Shaping a minibinder against a streptococcal replication-relaxation protein

The surface this binder covered was mostly helical, with an oily patch of phenylalanine, leucine and isoleucine side chains, glutamines alongside it and an acidic loop at one edge. It belonged to a replication-relaxation family protein from Streptococcus.

The target sequence: MKWNQLTTQDIQILYFLNQARYATTSQLARLFYSDSDKPETAIRRANFTTQRLLKAGLVSHLKRRIGGVRKGSASYVWQITFQGLKLLKSQDETIALRYKNHYEPSQHHVEHTLAVTEIFV

The starting binder, 89 residues long: MSEERRYRRIMRAIRFLLKQLERLIRRSKKFTEEERREIERLYRELKEIMRDLRKNASEEEMDRVTDELAKIFRSVLNLQTAVLKRRSQ

A model of the two together, with the target as the first chain:
């Protein structure tokens, strides 16, 4: 997928995921699709976007949902991929490329990160 | 106990936003004068919130601060992408 095929919100989602590390589909819906008539519409729009970006290789989700809190189908946890970072850097030289780090995130780390993200939604 | 946990999460969110604003300040040449003033205003506002918010603040005050942080977050995100969306005129 090329830069000119991304919407403004696609670009903002990629920037947010680069900075915050993780966000659920529900959080992305509330952050970026709050202009929807209904919360269900916002979730549907976020699902559509994340699937499109996933198919393009720009985002990925954790294989498992985060335990301890049930969120239904909106509980996928998203992150930006290295390919997504390269695309951002192609247009913004200030983006730091980070290779796959040796540290795999624990469930507690991911949950803490998502709780901080929740402050903004 | 849960009040202290909420306080810590709010403080981490403030530090997240401050970090993003510091990055924008280092790139000030890419922004208009109005954008630079907005970046500084947001930075000052966050510093004041961080200074003034107490661990024992009421739930209402915590809610108000959270609403303000959400608004600041949107402003920061728009500033971060403004250069990329700016059309050559």
């Amino acid at each position: 997928m090329k830069w000119n095929q991304l919407t403004t919100q696609d670009i903002q989602i990629l920037y947010f995921l680069n900075q915050a590390r993780y966000a659920t589909t529900s959080q992305l819906a509330r952050l970026f699709y709050s202009d929807s008539d209904k919360p269900e519409t916002a979730i549907r729009r976020a699902n559509f976007t994340t699937q499109r970006l996933l198919k393009a290789g720009l985002v990925s989700h954790l294989k498992r949902r985060i335990g301890g809190v049930r969120k239904g189908s909106a509980s996928y946890v998203w992150q930006i991929t290295f390919q997504g970072l390269k695309l951002l850097k192609s247009q913004d030289e200030t983006i730091a490329l980070r290779y796959k780090n040796h540290y795999e995130p624990s469930q507690h780390h991911v949950e803490h990160t998502l709780a901080v993200t929740e402050i903004f939604v | 106990m849960s009040e202290e946990r909420r306080y810590r999460r709010i403080m981490r969110a403030i530090r997240f936003l401050l970090k993003q604003l510091e990055r924008l300040i280092r790139r000030s040449k890419k922004f208009t004068e109005e954008e630079r003033r907005e970046i500084e205003r947001l930075y000052r506002e966050l510093k004041e919130i961080m200074r003034d918010l107490r661990k024992n603040a009421s739930e209402e005050e915590m809610d108000r601060v959270t609403d303000e942080l959400a608004k600041i977050f949107r402003s920061v995100l728009n500033l971060q992408t403004a250069v990329l969306k700016r059309r050559s005129q």

The binder laid its first and third helices across that surface. A script chose swaps in the binder and tried each set on the best design so far, the baseline. All structures and outcomes here were computed, not measured.

Trial 1 changed leucine 69 to tyrosine and leucine 84 to glutamine, both in the third helix. The former had touched target Ile119, the latter target Trp3, Tyr15 and Gln91. In silico, the pair lowered affinity sharply. Both new side chains kept those neighbors, but binder Ala13 lost target Ile119 and Phe120. The bulkier tyrosine, now reaching Phe120, may have displaced the first helix.

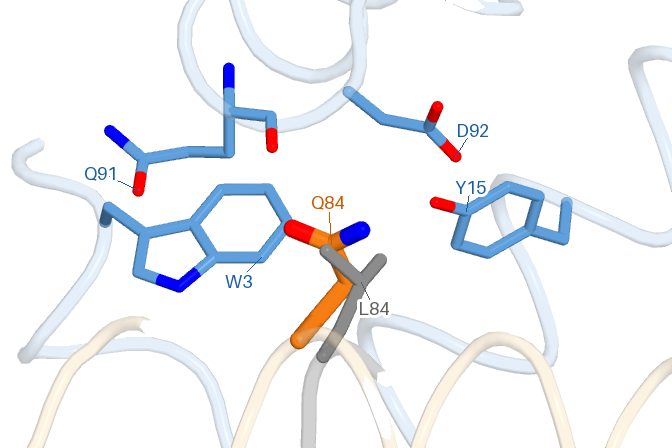
Leucine 84 (gray) to glutamine (orange), with target Trp3, Tyr15, Gln91 and Asp92 in blue. These views use one predicted model apiece and draw its polar contacts as dashes; only those that persist from model to model count as bonds in the text.

Trial 2 changed phenylalanine 73 to histidine and glutamine 80 to asparagine. The ring had rested against target Phe16, Leu31 and Phe120, while the glutamine hydrogen-bonded to target Gln19. As for predicted binding, the binder ended up better, and both swaps entered the baseline. His73 kept the ring's partners, and Asn80 lay against target Tyr15. A smaller, more polar ring may have suited a patch bordered by glutamine, though neither swap was tested alone.

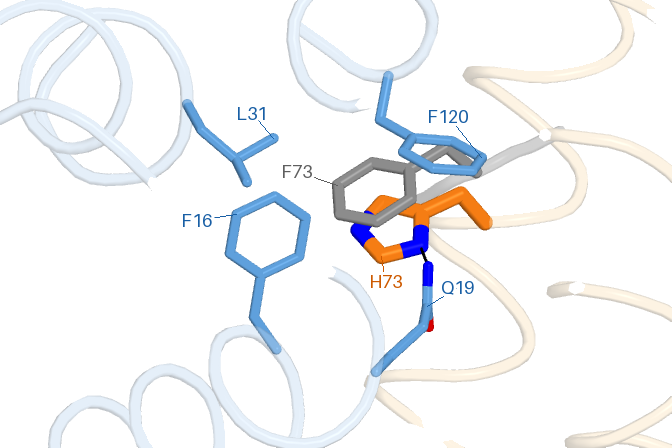
Phenylalanine 73 to histidine, with target Phe16, Gln19, Leu31 and Phe120.

Trial 3 took histidine 73 to tyrosine at that same patch, and arginine 87, hydrogen-bonded to target Gln91, to histidine. The variant's affinity was estimated to be far below the baseline's. Tyr73 bonded to target Gln19 but left Leu31, and His87 made no lasting contact. An oversized ring or the lost arginine bond could have been responsible.

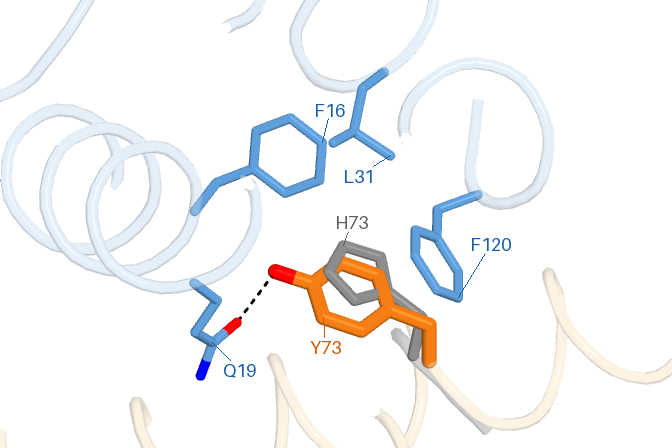
Histidine 73 to tyrosine, with target Phe16, Gln19, Leu31 and Phe120.

Consider trial 4, glutamine 20 to tyrosine in the first helix and leucine 84 to methionine. The glutamine had met target Gln19, the leucine target Trp3 and Gln91. Relative to the baseline, predicted affinity was greatly lowered. The replacements kept those partners, but binder Arg23 left target Tyr15 and binder Arg27 lost its bond to the Gln91 backbone, suggesting an indirect cost.

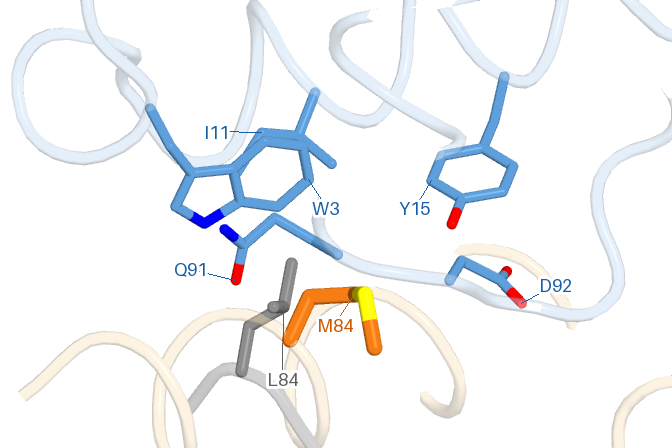
Leucine 84 to methionine, near target Trp3, Tyr15 and Gln91.

Trial 5 changed arginine 12 to alanine, arginine 27 to lysine, histidine 73 to phenylalanine and leucine 77 to asparagine. On the target, these had respectively touched Val116, the loop from Gln91 to Thr94, the oily patch, and Gln12, Phe16 and Phe32. Modelled engagement persisted about unchanged, so the baseline stayed. Ala12 still met Val116, and Lys27 kept a salt bridge to target Asp92. Asn77 made only faint contact, but Phe73 reached target Phe32, perhaps compensating.

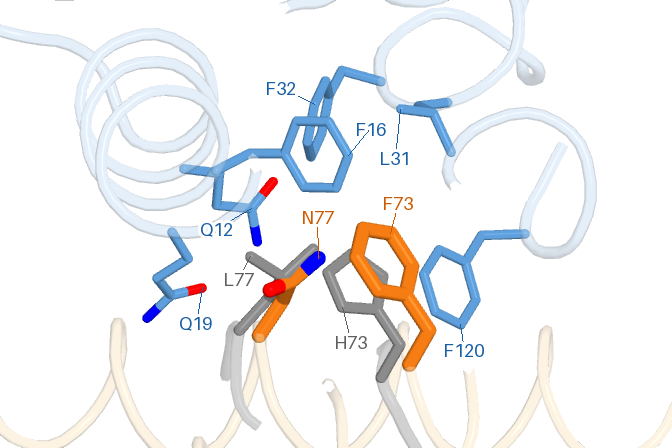
Histidine 73 to phenylalanine and leucine 77 to asparagine, with target Gln12, Phe16, Leu31, Phe32 and Phe120.

Trial 6 swapped alanine 70 to leucine and asparagine 80 to aspartate. The alanine had grazed target Ile119 and Phe120, and the asparagine had met target Tyr15. In silico, affinity fell steeply. Leu70 settled against Phe120, while Asp80 stayed by Tyr15 with its negative charge near target Asp92. Repulsion was a plausible cause.

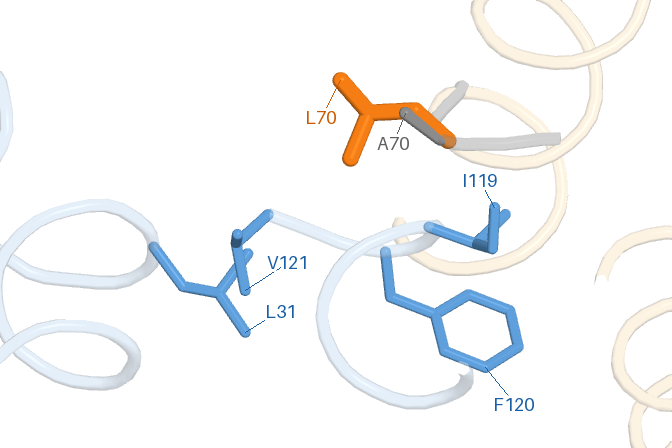
Alanine 70 to leucine, with target Leu31, Ile119, Phe120 and Val121.

Trial 7 changed alanine 13 to valine, leucine 17 to phenylalanine, arginine 74 to glutamine and asparagine 78 to threonine. The first two had touched target Phe120, and the others had hydrogen-bonded to the target's Leu31 backbone and Gln12, respectively. As for this set, the binder ended up far worse in predicted binding. It could not be placed reliably, so crowding around Phe120 was only a guess.

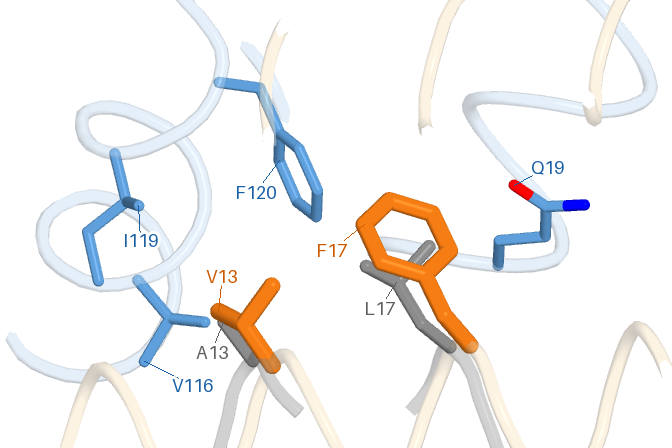
Alanine 13 to valine and leucine 17 to phenylalanine, with target Gln19, Val116, Ile119 and Phe120.

Trial 8 changed alanine 70 to lysine and arginine 74 to isoleucine. The alanine had only skimmed the target, while the arginine bonded to the target's Leu31 backbone. Affinity was estimated to be higher than the baseline's, and both swaps were kept. Lys70 lay along target Phe120 and Val121 and hydrogen-bonded to the Val121 backbone, whereas Ile74 hardly reached Leu31. Lysine's greasy stem and charged tip probably suited this spot, though the gain belonged to the pair.

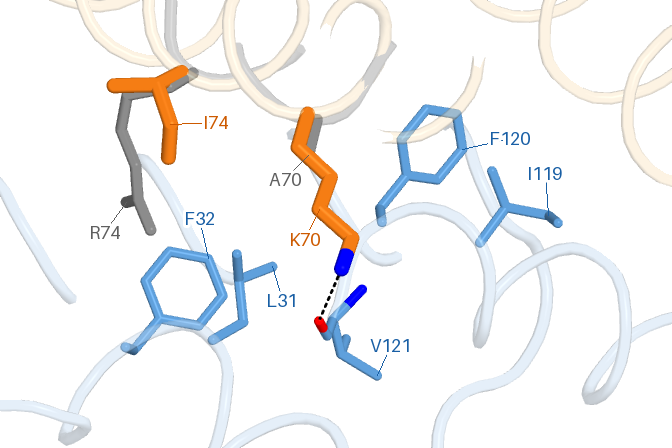
Alanine 70 to lysine and arginine 74 to isoleucine, with target Leu31, Phe120 and Val121.

Trial 9 paired leucine 17 to asparagine with leucine 84 to lysine. The first had touched target Phe120, the second target Trp3 and Ile11. Relative to the baseline, computed affinity was much lower. Asn17 scarcely met Phe120, and Lys84 found no stable partner. Both swaps likely gave up useful cover over nonpolar surface.

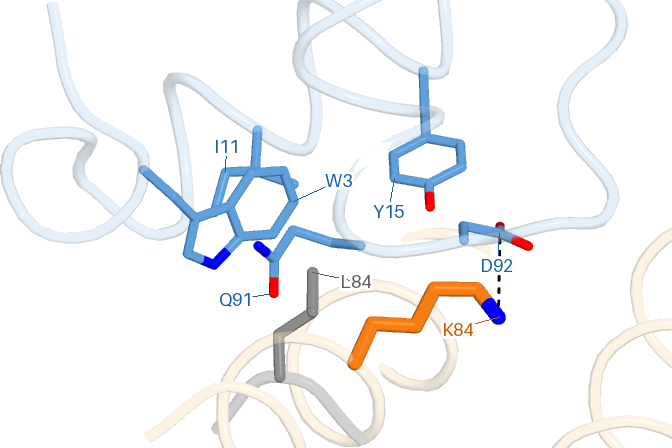
Leucine 84 to lysine, near target Trp3, Ile11 and Tyr15.

Trial 10 changed glutamine 20, beside target Gln19, to threonine, and asparagine 78, bonded to target Gln12, to aspartate. Predicted engagement waned. Thr20 gained a hydrogen bond to Gln19, but Asp78 lost the one to Gln12, possibly because aspartate lacks asparagine's hydrogen-donating amide.

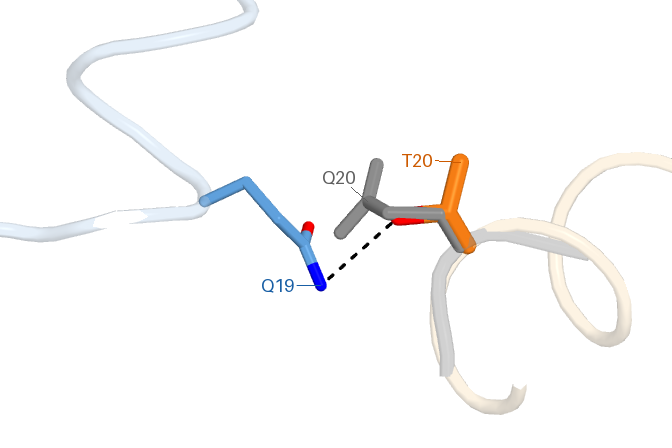
Glutamine 20 to threonine, beside target Gln19.

Trial 11 swapped leucine 17 to tyrosine and lysine 70 to methionine. Both had leaned on target Phe120, with the lysine also holding target Val121. In silico, the swaps cut affinity severely. No trustworthy arrangement of the complex emerged. Tyrosine may have been too large, and methionine's side chain could not have supplied lysine's hydrogen bond.

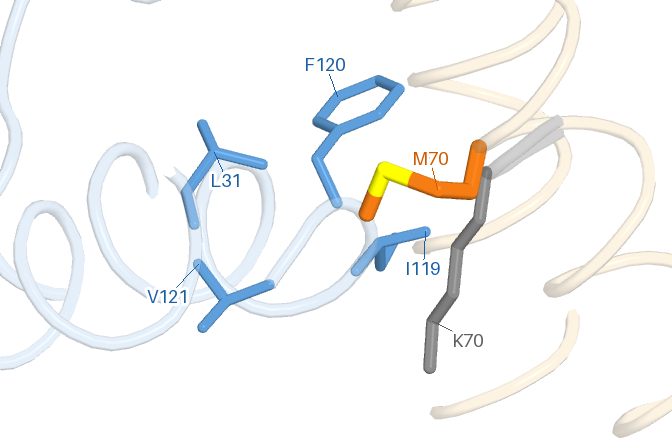
Lysine 70 to methionine, with target Ile119, Phe120 and Val121.

Trial 12 changed arginine 9 to methionine, arginine 23 to threonine, lysine 70 to methionine and histidine 73 to isoleucine. Arg9 had touched target Ala115 and Val116, Arg23 had a salt bridge to target Asp92 and a hydrogen bond to Thr94, and the others adjoined target Phe120. As for these swaps, the binder ended up binding far worse in the model. Met9 found contacts around Ala115, but Thr23 let go of the target, Met70 lost target Val121 and Ile73 lost target Leu31. The missing polar links probably contributed.

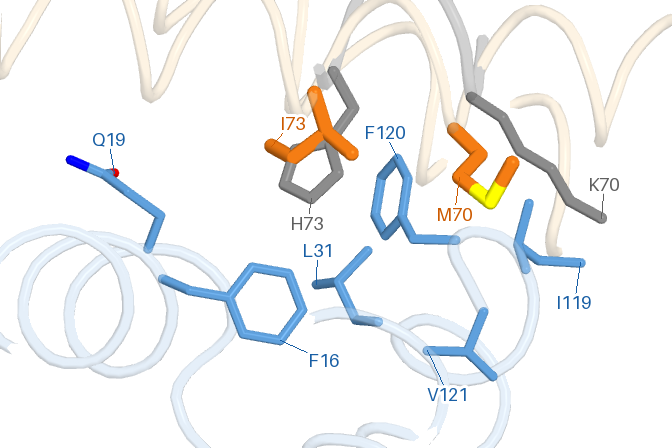
Histidine 73 to isoleucine and lysine 70 to methionine, with target Phe16, Leu31, Phe120 and Val121.

Trial 13 changed arginine 26 to serine and valine 76 to threonine, which had merely brushed target Thr94 and Gln19, respectively. Affinity was estimated to be lower than the baseline's. Ser26 remained marginal and Thr76 had no consistent contact, changes too small to explain the result.

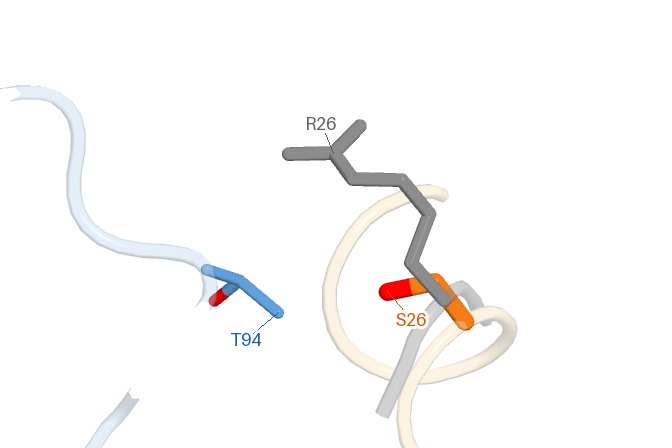
Arginine 26 to serine, near target Thr94.

Consider trial 14: phenylalanine 16 to isoleucine, arginine 27 to histidine, leucine 84 to histidine and arginine 87 to lysine. The binder's phenylalanine had grazed target Gln19 and Ala20, and its leucine had met target Trp3 and Ile11. Both arginines had bonded to target Gln91, with Arg27 also pairing with Asp92. Relative to the baseline, predicted affinity was raised, and all four swaps were carried forward.

Ile16 nestled against target Gln19 and Phe120, and binder His73 gained a hydrogen bond to Gln19. His27 kept target Thr94, His84 kept target Trp3, and Lys87 had no regular partner. A closer central fit may have outweighed the bonds lost at the rim.

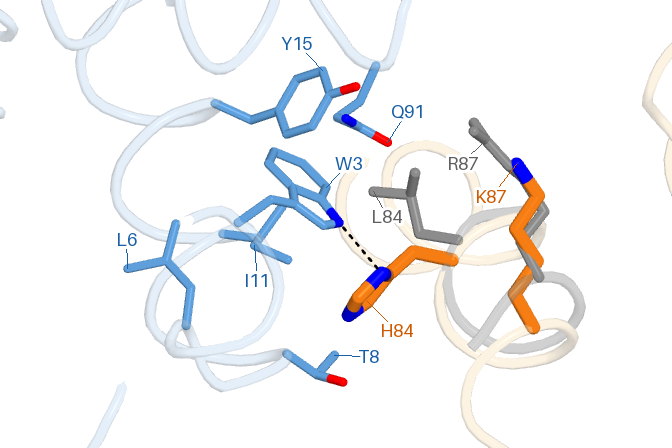
Leucine 84 to histidine and arginine 87 to lysine, with target Trp3, Ile11, Tyr15 and Gln91.

Trial 15 changed alanine 13, against target Ile119 and Phe120, to leucine, and leucine 77, against target Phe32, to arginine. Computed engagement waned dramatically. Leu13 met target Val116 and Ile119, but it and binder Ile16 and Leu17 all lost Phe120, while Arg77 held nothing steadily. Extra bulk at position 13 may have levered the first helix away.

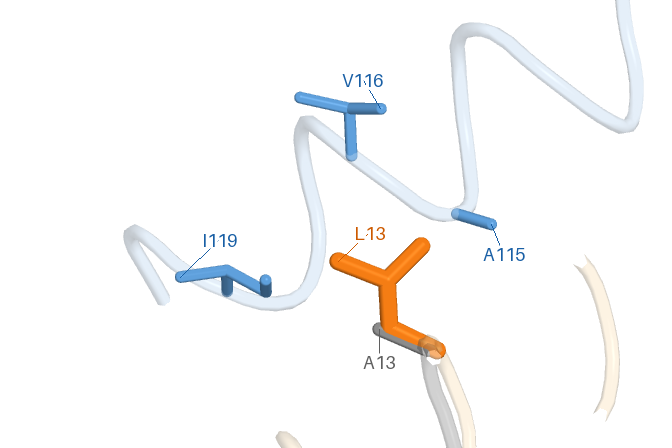
Alanine 13 to leucine, with the old binder overlaid on the new pose beside target Ala115, Val116 and Ile119.

Trial 16 swapped arginine 23 to phenylalanine and leucine 77 to threonine. The arginine had held target Asp92 and Thr94, the leucine target Phe32. In silico, affinity dropped a long way. Phe23 touched target Tyr15 and Asp92 without a salt bridge, Thr77 met target Gln12 instead of Phe32, and binder His73 and Asn78 lost their hydrogen bonds. An uncharged ring was probably a poor match for the acidic loop.

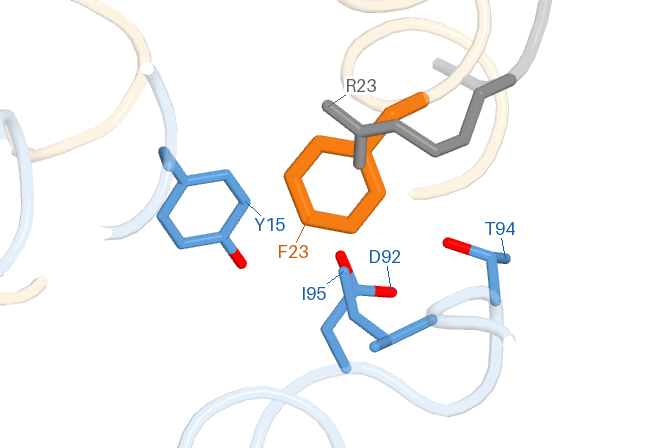
Arginine 23 to phenylalanine, with target Tyr15, Asp92, Thr94 and Ile95.

Trial 17 changed isoleucine 10, lightly touching target Ile119, to proline, and leucine 77, on target Phe32, to phenylalanine. As for this pair, the binder ended up with much weaker predicted binding. Pro10 met Ile119 and Phe77 spread across target Phe16, Leu31 and Phe32, yet binder His73 and Asn78 again lost their hydrogen bonds. Proline may have distorted the first helix, or the larger ring may have shifted the third.

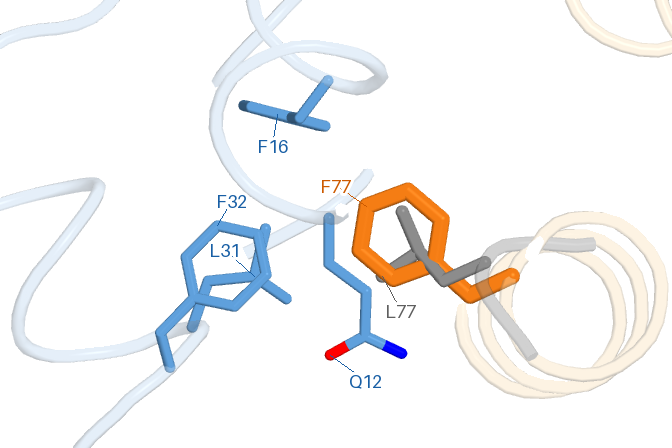
Leucine 77 to phenylalanine, with target Gln12, Phe16, Leu31 and Phe32.

The best design came from trial 14 and also carried the swaps from trials 2 and 8. It was predicted to bind far better than the start, with a confidently modelled interface.

Its sequence: MSEERRYRRIMRAIRILLKQLERLIRHSKKFTEEERREIERLYRELKEIMRDLRKNASEEEMDRVTDELKKIHISVLNLNTAVHKRKSQ

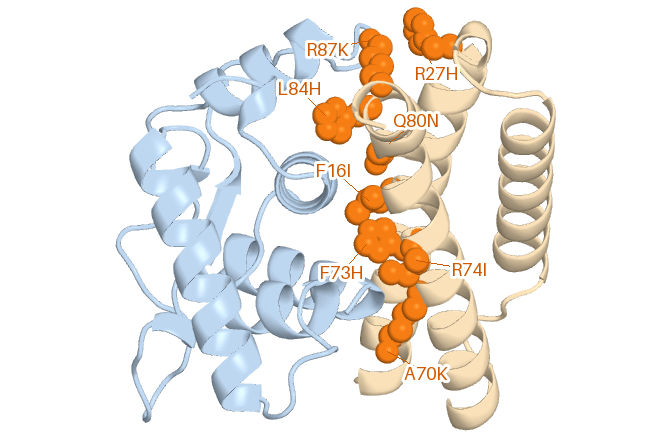
The whole final complex, with the target pale blue, the binder pale orange and side chains that differ from the start as orange spheres.

Because swaps always came in groups, the lessons for single positions remained inferences. Around target Ile119 and Phe120, the predictions favored modest nonpolar side chains on the binder's first helix: alanine at 13, isoleucine at 16 and leucine at 17. On the third helix they favored lysine at 70 reaching target Val121, histidine at 73 between the oily patch and target Gln19, and leucine at 77 on target Phe32, although asparagine at 77 was tolerated in one set that restored phenylalanine at 73.

Farther out, they favored binder Arg23 against target Asp92 and Thr94, neutral amides at binder positions 20, 78 and 80, and histidine or leucine at 84 beside target Trp3. They disfavored designs with more bulk at 13, an aromatic or polar residue at 17, aspartate at 78 or 80, or proline within the first helix. Added contacts alone did not ensure better predicted binding, especially when existing ones were lost in exchange.